Side-chain choices for a nanobody against the exodeoxyribonuclease 7 small subunit

The chemical problem here is how to grip a surface crowded with both kinds of charge. On the exodeoxyribonuclease 7 small subunit from Listeria monocytogenes serotype 4b, a lysine-rich N-terminal tail lies beside largely acidic helices, and a binder must compensate for the water it strips from both. All structures and effects below come from calculation, not experiment.

The target sequence is: MATKKKTFEEAIAELETIVEALENGSASLEDSLDMYQKGIELTKLCQDKLQSAEKRMAKVVTDAGEEIPFEADGE

The starting nanobody is: QVQLVESGGGMVQPGGSLRLSCAASGFDVRYYDMSWVRRAPGKGPEWVSDISPGLGFTYYADSVKGRFTISRDNAKNTLYLQMNSLKPEDTALYYCVKEKGIYISDGDSWGQGTQVTVSS

Predicted complex (target, then binder):
């Protein structure tokens, strides 16, 4: 089934609201546990997006300046 | 206990509008991704729209963008789907879904659905 695509910025904003709600203690215990688990999923999504961004930056540097990995550089 | 009760379905002509409601109990809607999913006759489920917890970012399937609007009333613990410019292809049983995570998955809670029929 097709699904929504959260951006990095949306995921960060949702994490911030989850942390605030958990710190306030305003949610029920069950809702708080569910929010905590959702926070873990949002954190994973953010980590995946950061890793993808790092790979793209490494590719851009290679394309622009031929910066070869340390062992491949051999110079 | 979690309950989701959809309402507002009915028969409407092409180009018409309907507003679906989903009254939730047993949990607070503002803390969950809440979705609308539809099932047309003889077809599998198709995700329609989602509203995220807290700030309420909204998401739509391409087939409904610009025509459908999801919203939430935290005080009434109720989710809505405003459907405009309805087409025969929108005919389906519409379900409200409480998502445990950030994507629809096993263990999510579903209502029993409300029927929307778009025909001449």
């Amino acid at each position: 089934m097709a699904t929504k695509k959260k951006t990095f910025e949306e995921a960060i904003a949702e994490l911030e609201t989850i942390v605030e709600a958990l710190e306030n203690g305003s949610a029920s215990l069950e809702d708080s546990l569910d929010m905590y688990q959702k926070g873990i999923e949002l954190t994973k999504l953010c980590q995946d997006k950061l890793q993808s961004a790092e790979k793209r930056m490494a590719k851009v540097v290679t394309d622009a300046g031929e910066e070869i990995p340390f062992e491949a550089d051999g110079e | 206990q979690v309950q989701l009760v959809e309402s507002g379905g009915g028969m409407v002509q092409p180009g018409g509008s309907l507003r679906l409601s989903c009254a939730a109990s047993g949990f607070d809607v503002r803390y969950y991704d809440m979705s609308w999913v539809r099932r047309a006759p003889g077809k599998g489920p198709e995700w329609v729209s989602d509203i995220s917890p807290g700030l309420g970012f909204t998401y739509y399937a391409d087939s409904v963008k610009g025509r459908f609007t999801i919203s939430r009333d935290n005080a009434k613990n109720t989710l809505y789907l405003q459907m405009n410019s309805l087409k025969p292809e929108d005919t389906a049983l519409y379900y409200c879904v409480k998502e445990k995570g950030i994507y629809i998955s096993d263990g999510d809670s579903w209502g029993q659905g409300t029927q929307v029929t778009v025909s001449s």

Numbering is sequential along each chain, without an antibody scheme. Every mutation is in the nanobody, and each round is compared with the baseline, the best design so far.

Round 1 changes phenylalanine 57 to proline in CDR2, where the ring lies against the target's Glu10, Ala13 and Glu14. Computed binding goes down sharply. No reliable pose emerges, but losing the ring and constraining the backbone are both plausible causes.

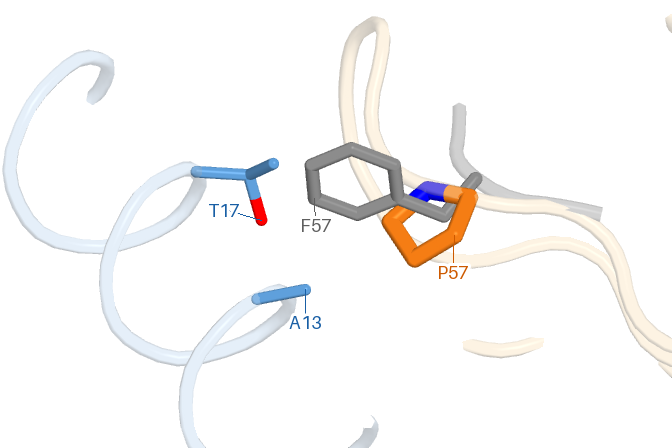
Phenylalanine 57 to proline near target Ala13 and Thr17, with the old binder overlaid on the new pose (old side chain gray, new orange, target residues blue). In every panel, a dashed line is a polar contact in that particular model; only those that persist from model to model count as bonds in the text.

Round 2 changes aspartate 28 to glutamate in CDR1, where the backbone hydrogen-bonds to target Asp31. The variant scores level with the baseline and is not kept. The backbone bond survives, and the longer side chain puts its negative charge near Asp31, apparently offering nothing useful.

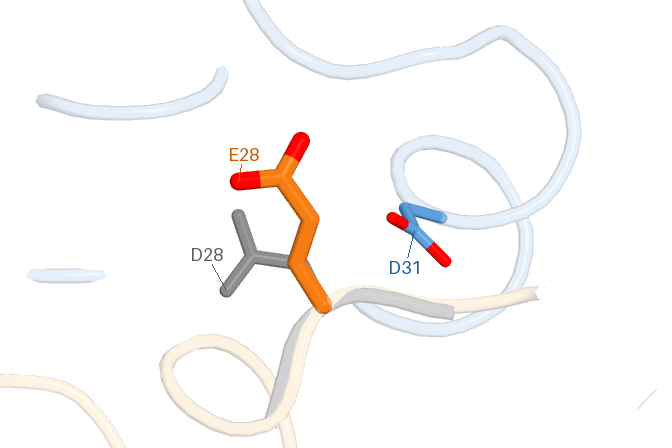
Aspartate 28 to glutamate beside target Asp31.

Round 3 combines aspartate 28 to threonine, glycine 54 to leucine in CDR2 and isoleucine 104 to phenylalanine in CDR3. On the target, the old residues respectively bond to Asp31, graze Thr17 and touch Met1. The calculation strongly disfavors the set. The pose shifts: Leu54 meets target Asp34 and Met35, Phe104 covers Met1, Ala2 and Lys4, and Thr28 loses steady contact. The nanobody's Tyr31 leaves its original partners, so displacement of CDR1 may be the cost.

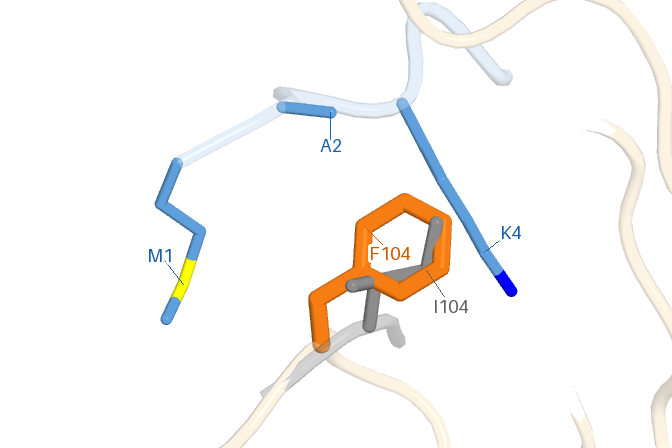
Isoleucine 104 to phenylalanine with target Met1, Ala2 and Lys4, the old binder overlaid on the new pose.

Round 4 changes serine 52 to threonine, isoleucine 102 to alanine and isoleucine 104 to phenylalanine. Ser52 in CDR2 hydrogen-bonds to target Glu14, and Ile104 touches Met1. Ile102 in CDR3 bonds through its backbone to target Lys4 and Glu41 while resting against Lys6, Lys38, Glu41 and Leu42. The variant is predicted to bind far worse. It has no dependable pose, and no single mutation can be blamed.

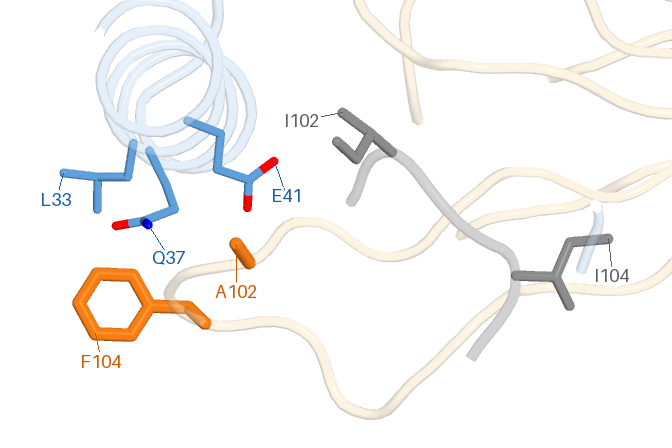
Isoleucine 102 to alanine and isoleucine 104 to phenylalanine with target Leu33, Gln37 and Glu41, the old binder overlaid on the new pose.

Round 5 changes only isoleucine 102 to glutamine, at that same junction of tail and helix. It scores far below the baseline, and its placement is uncertain. A polar amide may be a poor match for target Leu42 and the lysines' hydrocarbon stems.

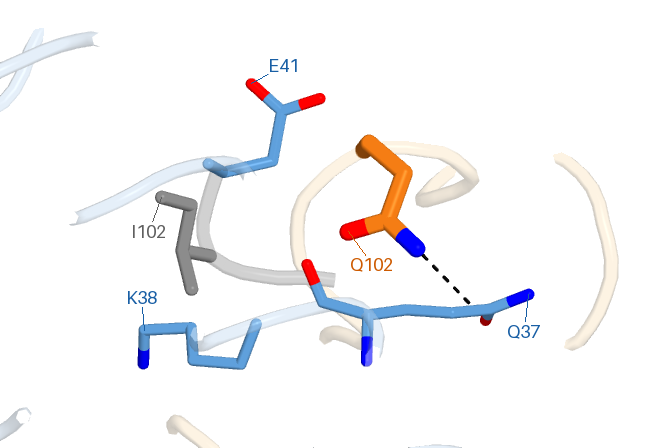
Isoleucine 102 to glutamine with target Gln37, Lys38 and Glu41, the old binder overlaid on the new pose.

Round 6 brings together aspartate 28 to threonine, glutamate 99 to leucine in CDR3 and isoleucine 104 to phenylalanine. The old residues supply the backbone bond to target Asp31, a salt bridge to Lys4 and contact with Met1. Computed binding goes up, and this becomes the baseline. Thr28 adds a hydrogen bond to Asp31, Leu99 only brushes Lys4, and Phe104 spans Met1 and Thr3. The nanobody's Lys100 also gains a salt bridge to target Asp34. Shedding negative charge near an acidic surface may help, though the contributions cannot be separated.

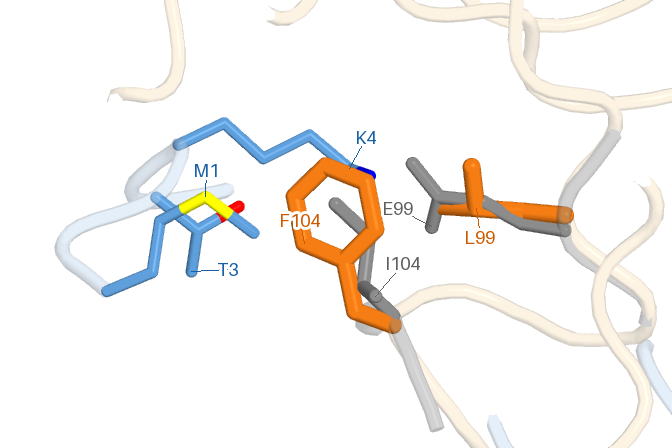
Isoleucine 104 to phenylalanine and glutamate 99 to leucine with target Met1, Thr3 and Lys4.

Round 7 tests serine 52 to threonine alone, at the hydrogen bond to target Glu14. The mutation is disfavored by the calculation. Thr52 touches Glu14 without that bond, and the nanobody's Asp33 loses its salt bridge to target Lys6. In this background, the added methyl group seems to disturb the polar network.

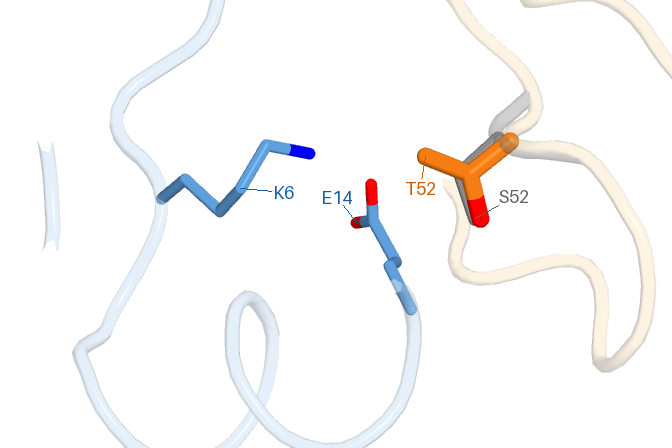
Serine 52 to threonine with target Lys6 and Glu14.

Round 8 changes phenylalanine 27 to valine and aspartate 33 to glutamate in CDR1, plus phenylalanine 104 to glutamine. Phe27 hardly reaches target Asp31, Asp33 pairs with Lys4, Lys6 and Lys38, and Phe104 covers Met1 and Thr3. Predicted binding falls steeply. Without a trustworthy pose, contacts cannot explain why.

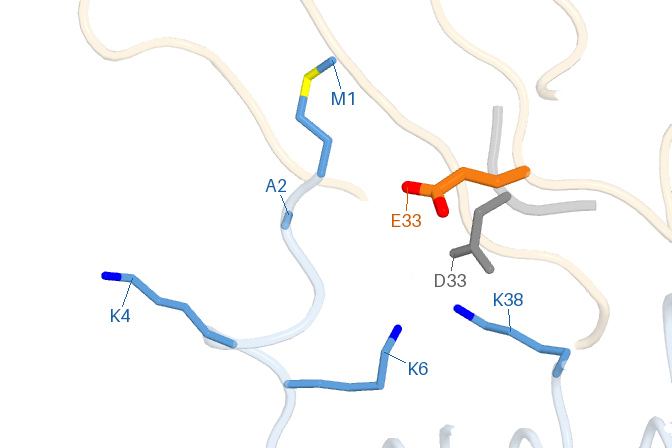
Aspartate 33 to glutamate with target Lys4, Lys6 and Lys38.

Round 9 changes threonine 28 to glutamate, replacing a hydrogen-bond partner of target Asp31. Computed binding is essentially unchanged, and threonine stays. Glu28 loses those bonds and brings like charges together, which suggests that this position carries little weight.

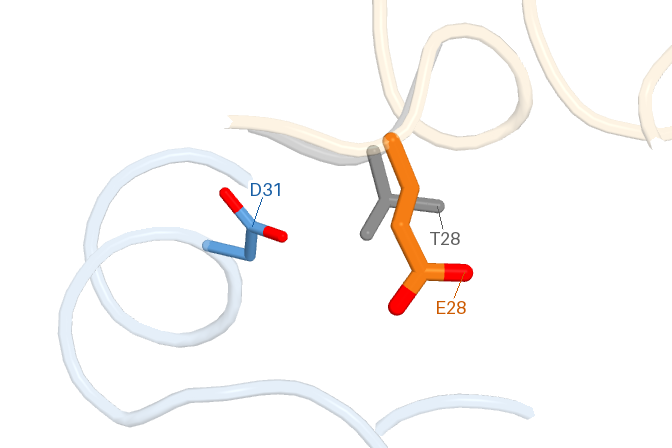
Threonine 28 to glutamate beside target Asp31.

Round 10 combines serine 52 to asparagine, tyrosine 59 to glutamate and tyrosine 103 to serine. Ser52 bonds to target Glu14, Tyr59 in CDR2 touches Lys4 and bonds to Lys6 and Glu10, and Tyr103 in CDR3 contacts Thr3, Lys4 and Leu45. The result scores far below the baseline. Asn52 bonds to target Lys6 and Glu14, and Glu59 to the backbone of Lys5, but Glu59 sits near acidic Glu10 and Ser103 holds nothing steadily. Lost aromatic packing and added repulsion probably outweigh the new bonds.

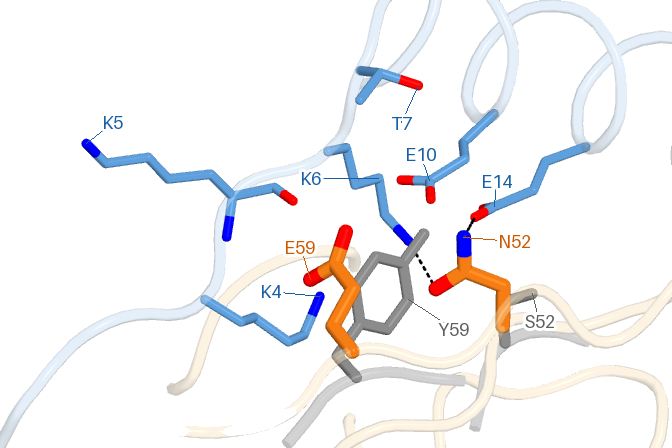
Tyrosine 59 to glutamate and serine 52 to asparagine with target Lys5, Lys6, Glu10 and Glu14.

Round 11 tests isoleucine 102 to alanine alone. Here the isoleucine touches target Glu41 and Leu42, with backbone bonds to Lys4 and Glu41. The variant is predicted to bind better and becomes the baseline. Ala102 keeps both bonds and sits against Lys6 and Glu41, while the nanobody's Tyr103 gains a bond to the backbone of target Lys6. Given the glutamine result, the likely preference is a small nonpolar side chain that lets the backbone do the work.

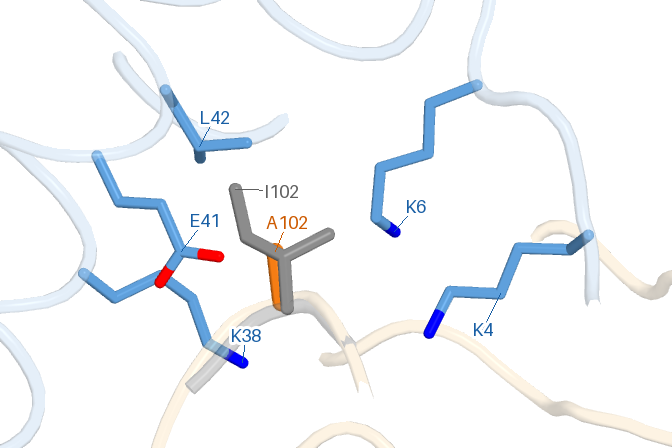
Isoleucine 102 to alanine with target Lys4, Lys6, Lys38, Glu41 and Leu42.

Round 12 changes valine 29 to phenylalanine in CDR1, serine 52 to threonine and glycine 54 to leucine. Ser52 now only grazes target Lys6 and Glu14, and the other two make no lasting contact. The calculation favors the set, and all three are carried forward. Thr52 rests on Glu14, Leu54 skims Thr17, and Phe29 stays off the target. The nanobody's Leu55 and Tyr59 gain contacts with target Ala13 and Lys5, respectively, so CDR2 may be seated better. Threonine may cost less than in round 7 because serine's hydrogen bond is already gone.

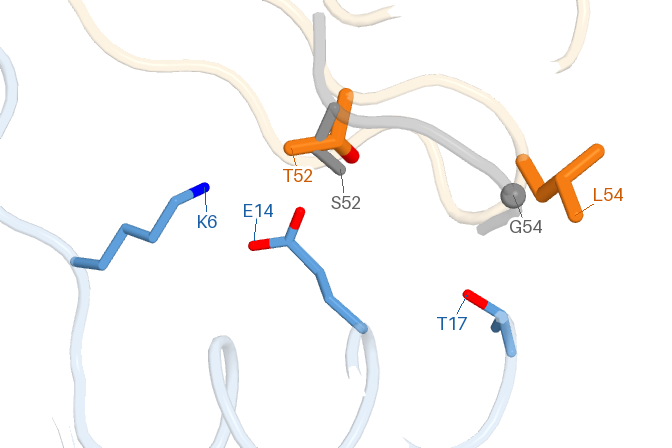
Serine 52 to threonine and glycine 54 to leucine with target Lys6, Glu14 and Thr17.

Round 13 changes threonine 52 to tyrosine, alanine 102 to glutamate and tyrosine 103 to glutamate. The old residues lean on target Glu14, Lys38 and Lys4, respectively, and Ala102 makes its backbone bonds. Computed binding drops a long way, with no convincing pose. Two new acids near target Glu41, or crowding at position 52, could be responsible.

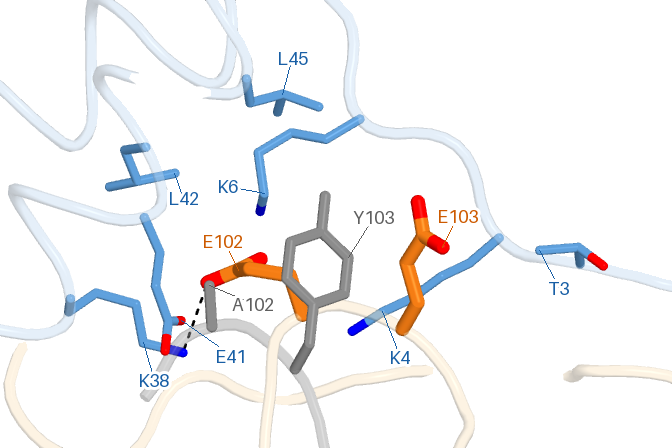
Alanine 102 to glutamate and tyrosine 103 to glutamate with target Lys4, Lys6, Lys38 and Glu41.

Round 14 combines aspartate 33 to glutamate, threonine 52 to tryptophan and phenylalanine 57 to valine. Asp33 pairs with target Lys38, Thr52 touches Glu14, and Phe57 covers Glu10, Ala13 and Glu14. This variant is predicted to bind much worse. Glu33 reaches target Lys4, Lys6 and Lys38, and Trp52 takes over the patch that Val57 vacates. However, the nanobody's framework Trp47 loses target Met1, Ala2 and Thr3, so the local gains may come at the expense of holding the tail.

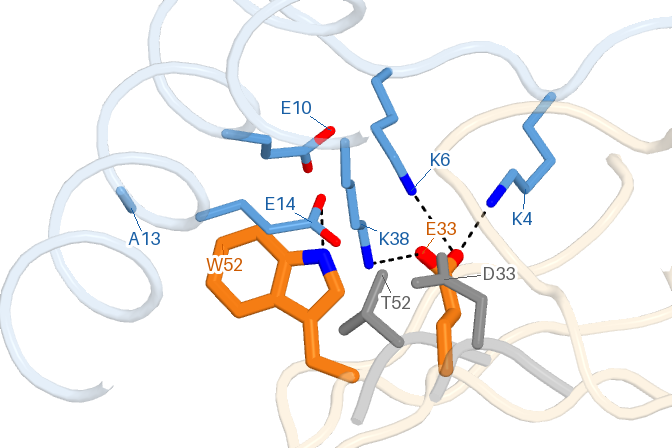
Aspartate 33 to glutamate and threonine 52 to tryptophan with target Lys4, Lys6, Glu10, Ala13, Glu14 and Lys38.

The best design is that of round 12, which carries Thr28, Phe29, Thr52, Leu54, Leu99, Ala102 and Phe104. It scores far above the start and has a confidently predicted interface.

Its sequence is: QVQLVESGGGMVQPGGSLRLSCAASGFTFRYYDMSWVRRAPGKGPEWVSDITPLLGFTYYADSVKGRFTISRDNAKNTLYLQMNSLKPEDTALYYCVKLKGAYFSDGDSWGQGTQVTVSS

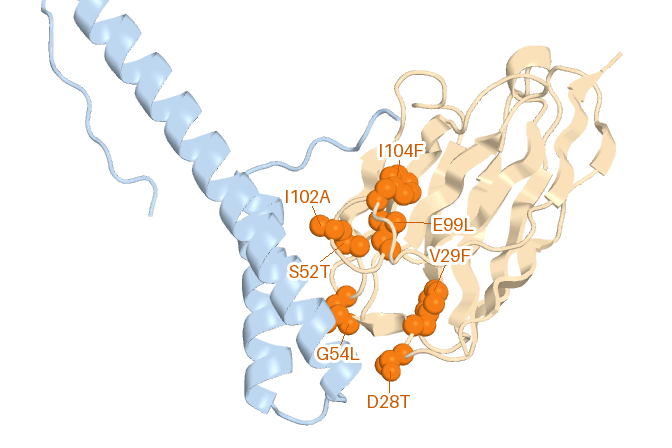
The final complex, target pale blue and nanobody pale orange, with side chains that differ from the start as orange spheres.

The predictions favor a binder that covers this charged surface with aromatic rings: Phe57 and Tyr59 around target Glu10, Trp47, Tyr103 and Phe104 along the tail, and Tyr31 and Tyr32 around target Asp31. Its Asp33, Asp50 and Lys100 meet opposite charges on target Lys38, Lys4 and Asp34, respectively. Several of these positions are never varied, so their roles rest on modelled contacts alone. Position 102 does best with alanine, its backbone bonded to target Lys4 and Glu41, while position 28 is tolerant.

The calculations disfavor proline at 57 and glutamine at 102, along with combinations that strip interface rings or add acids at 59, 102 and 103. Position 52 appears best kept small. Context matters too: all three mutations of the strongly disfavored round 4 are present in the design predicted to bind best.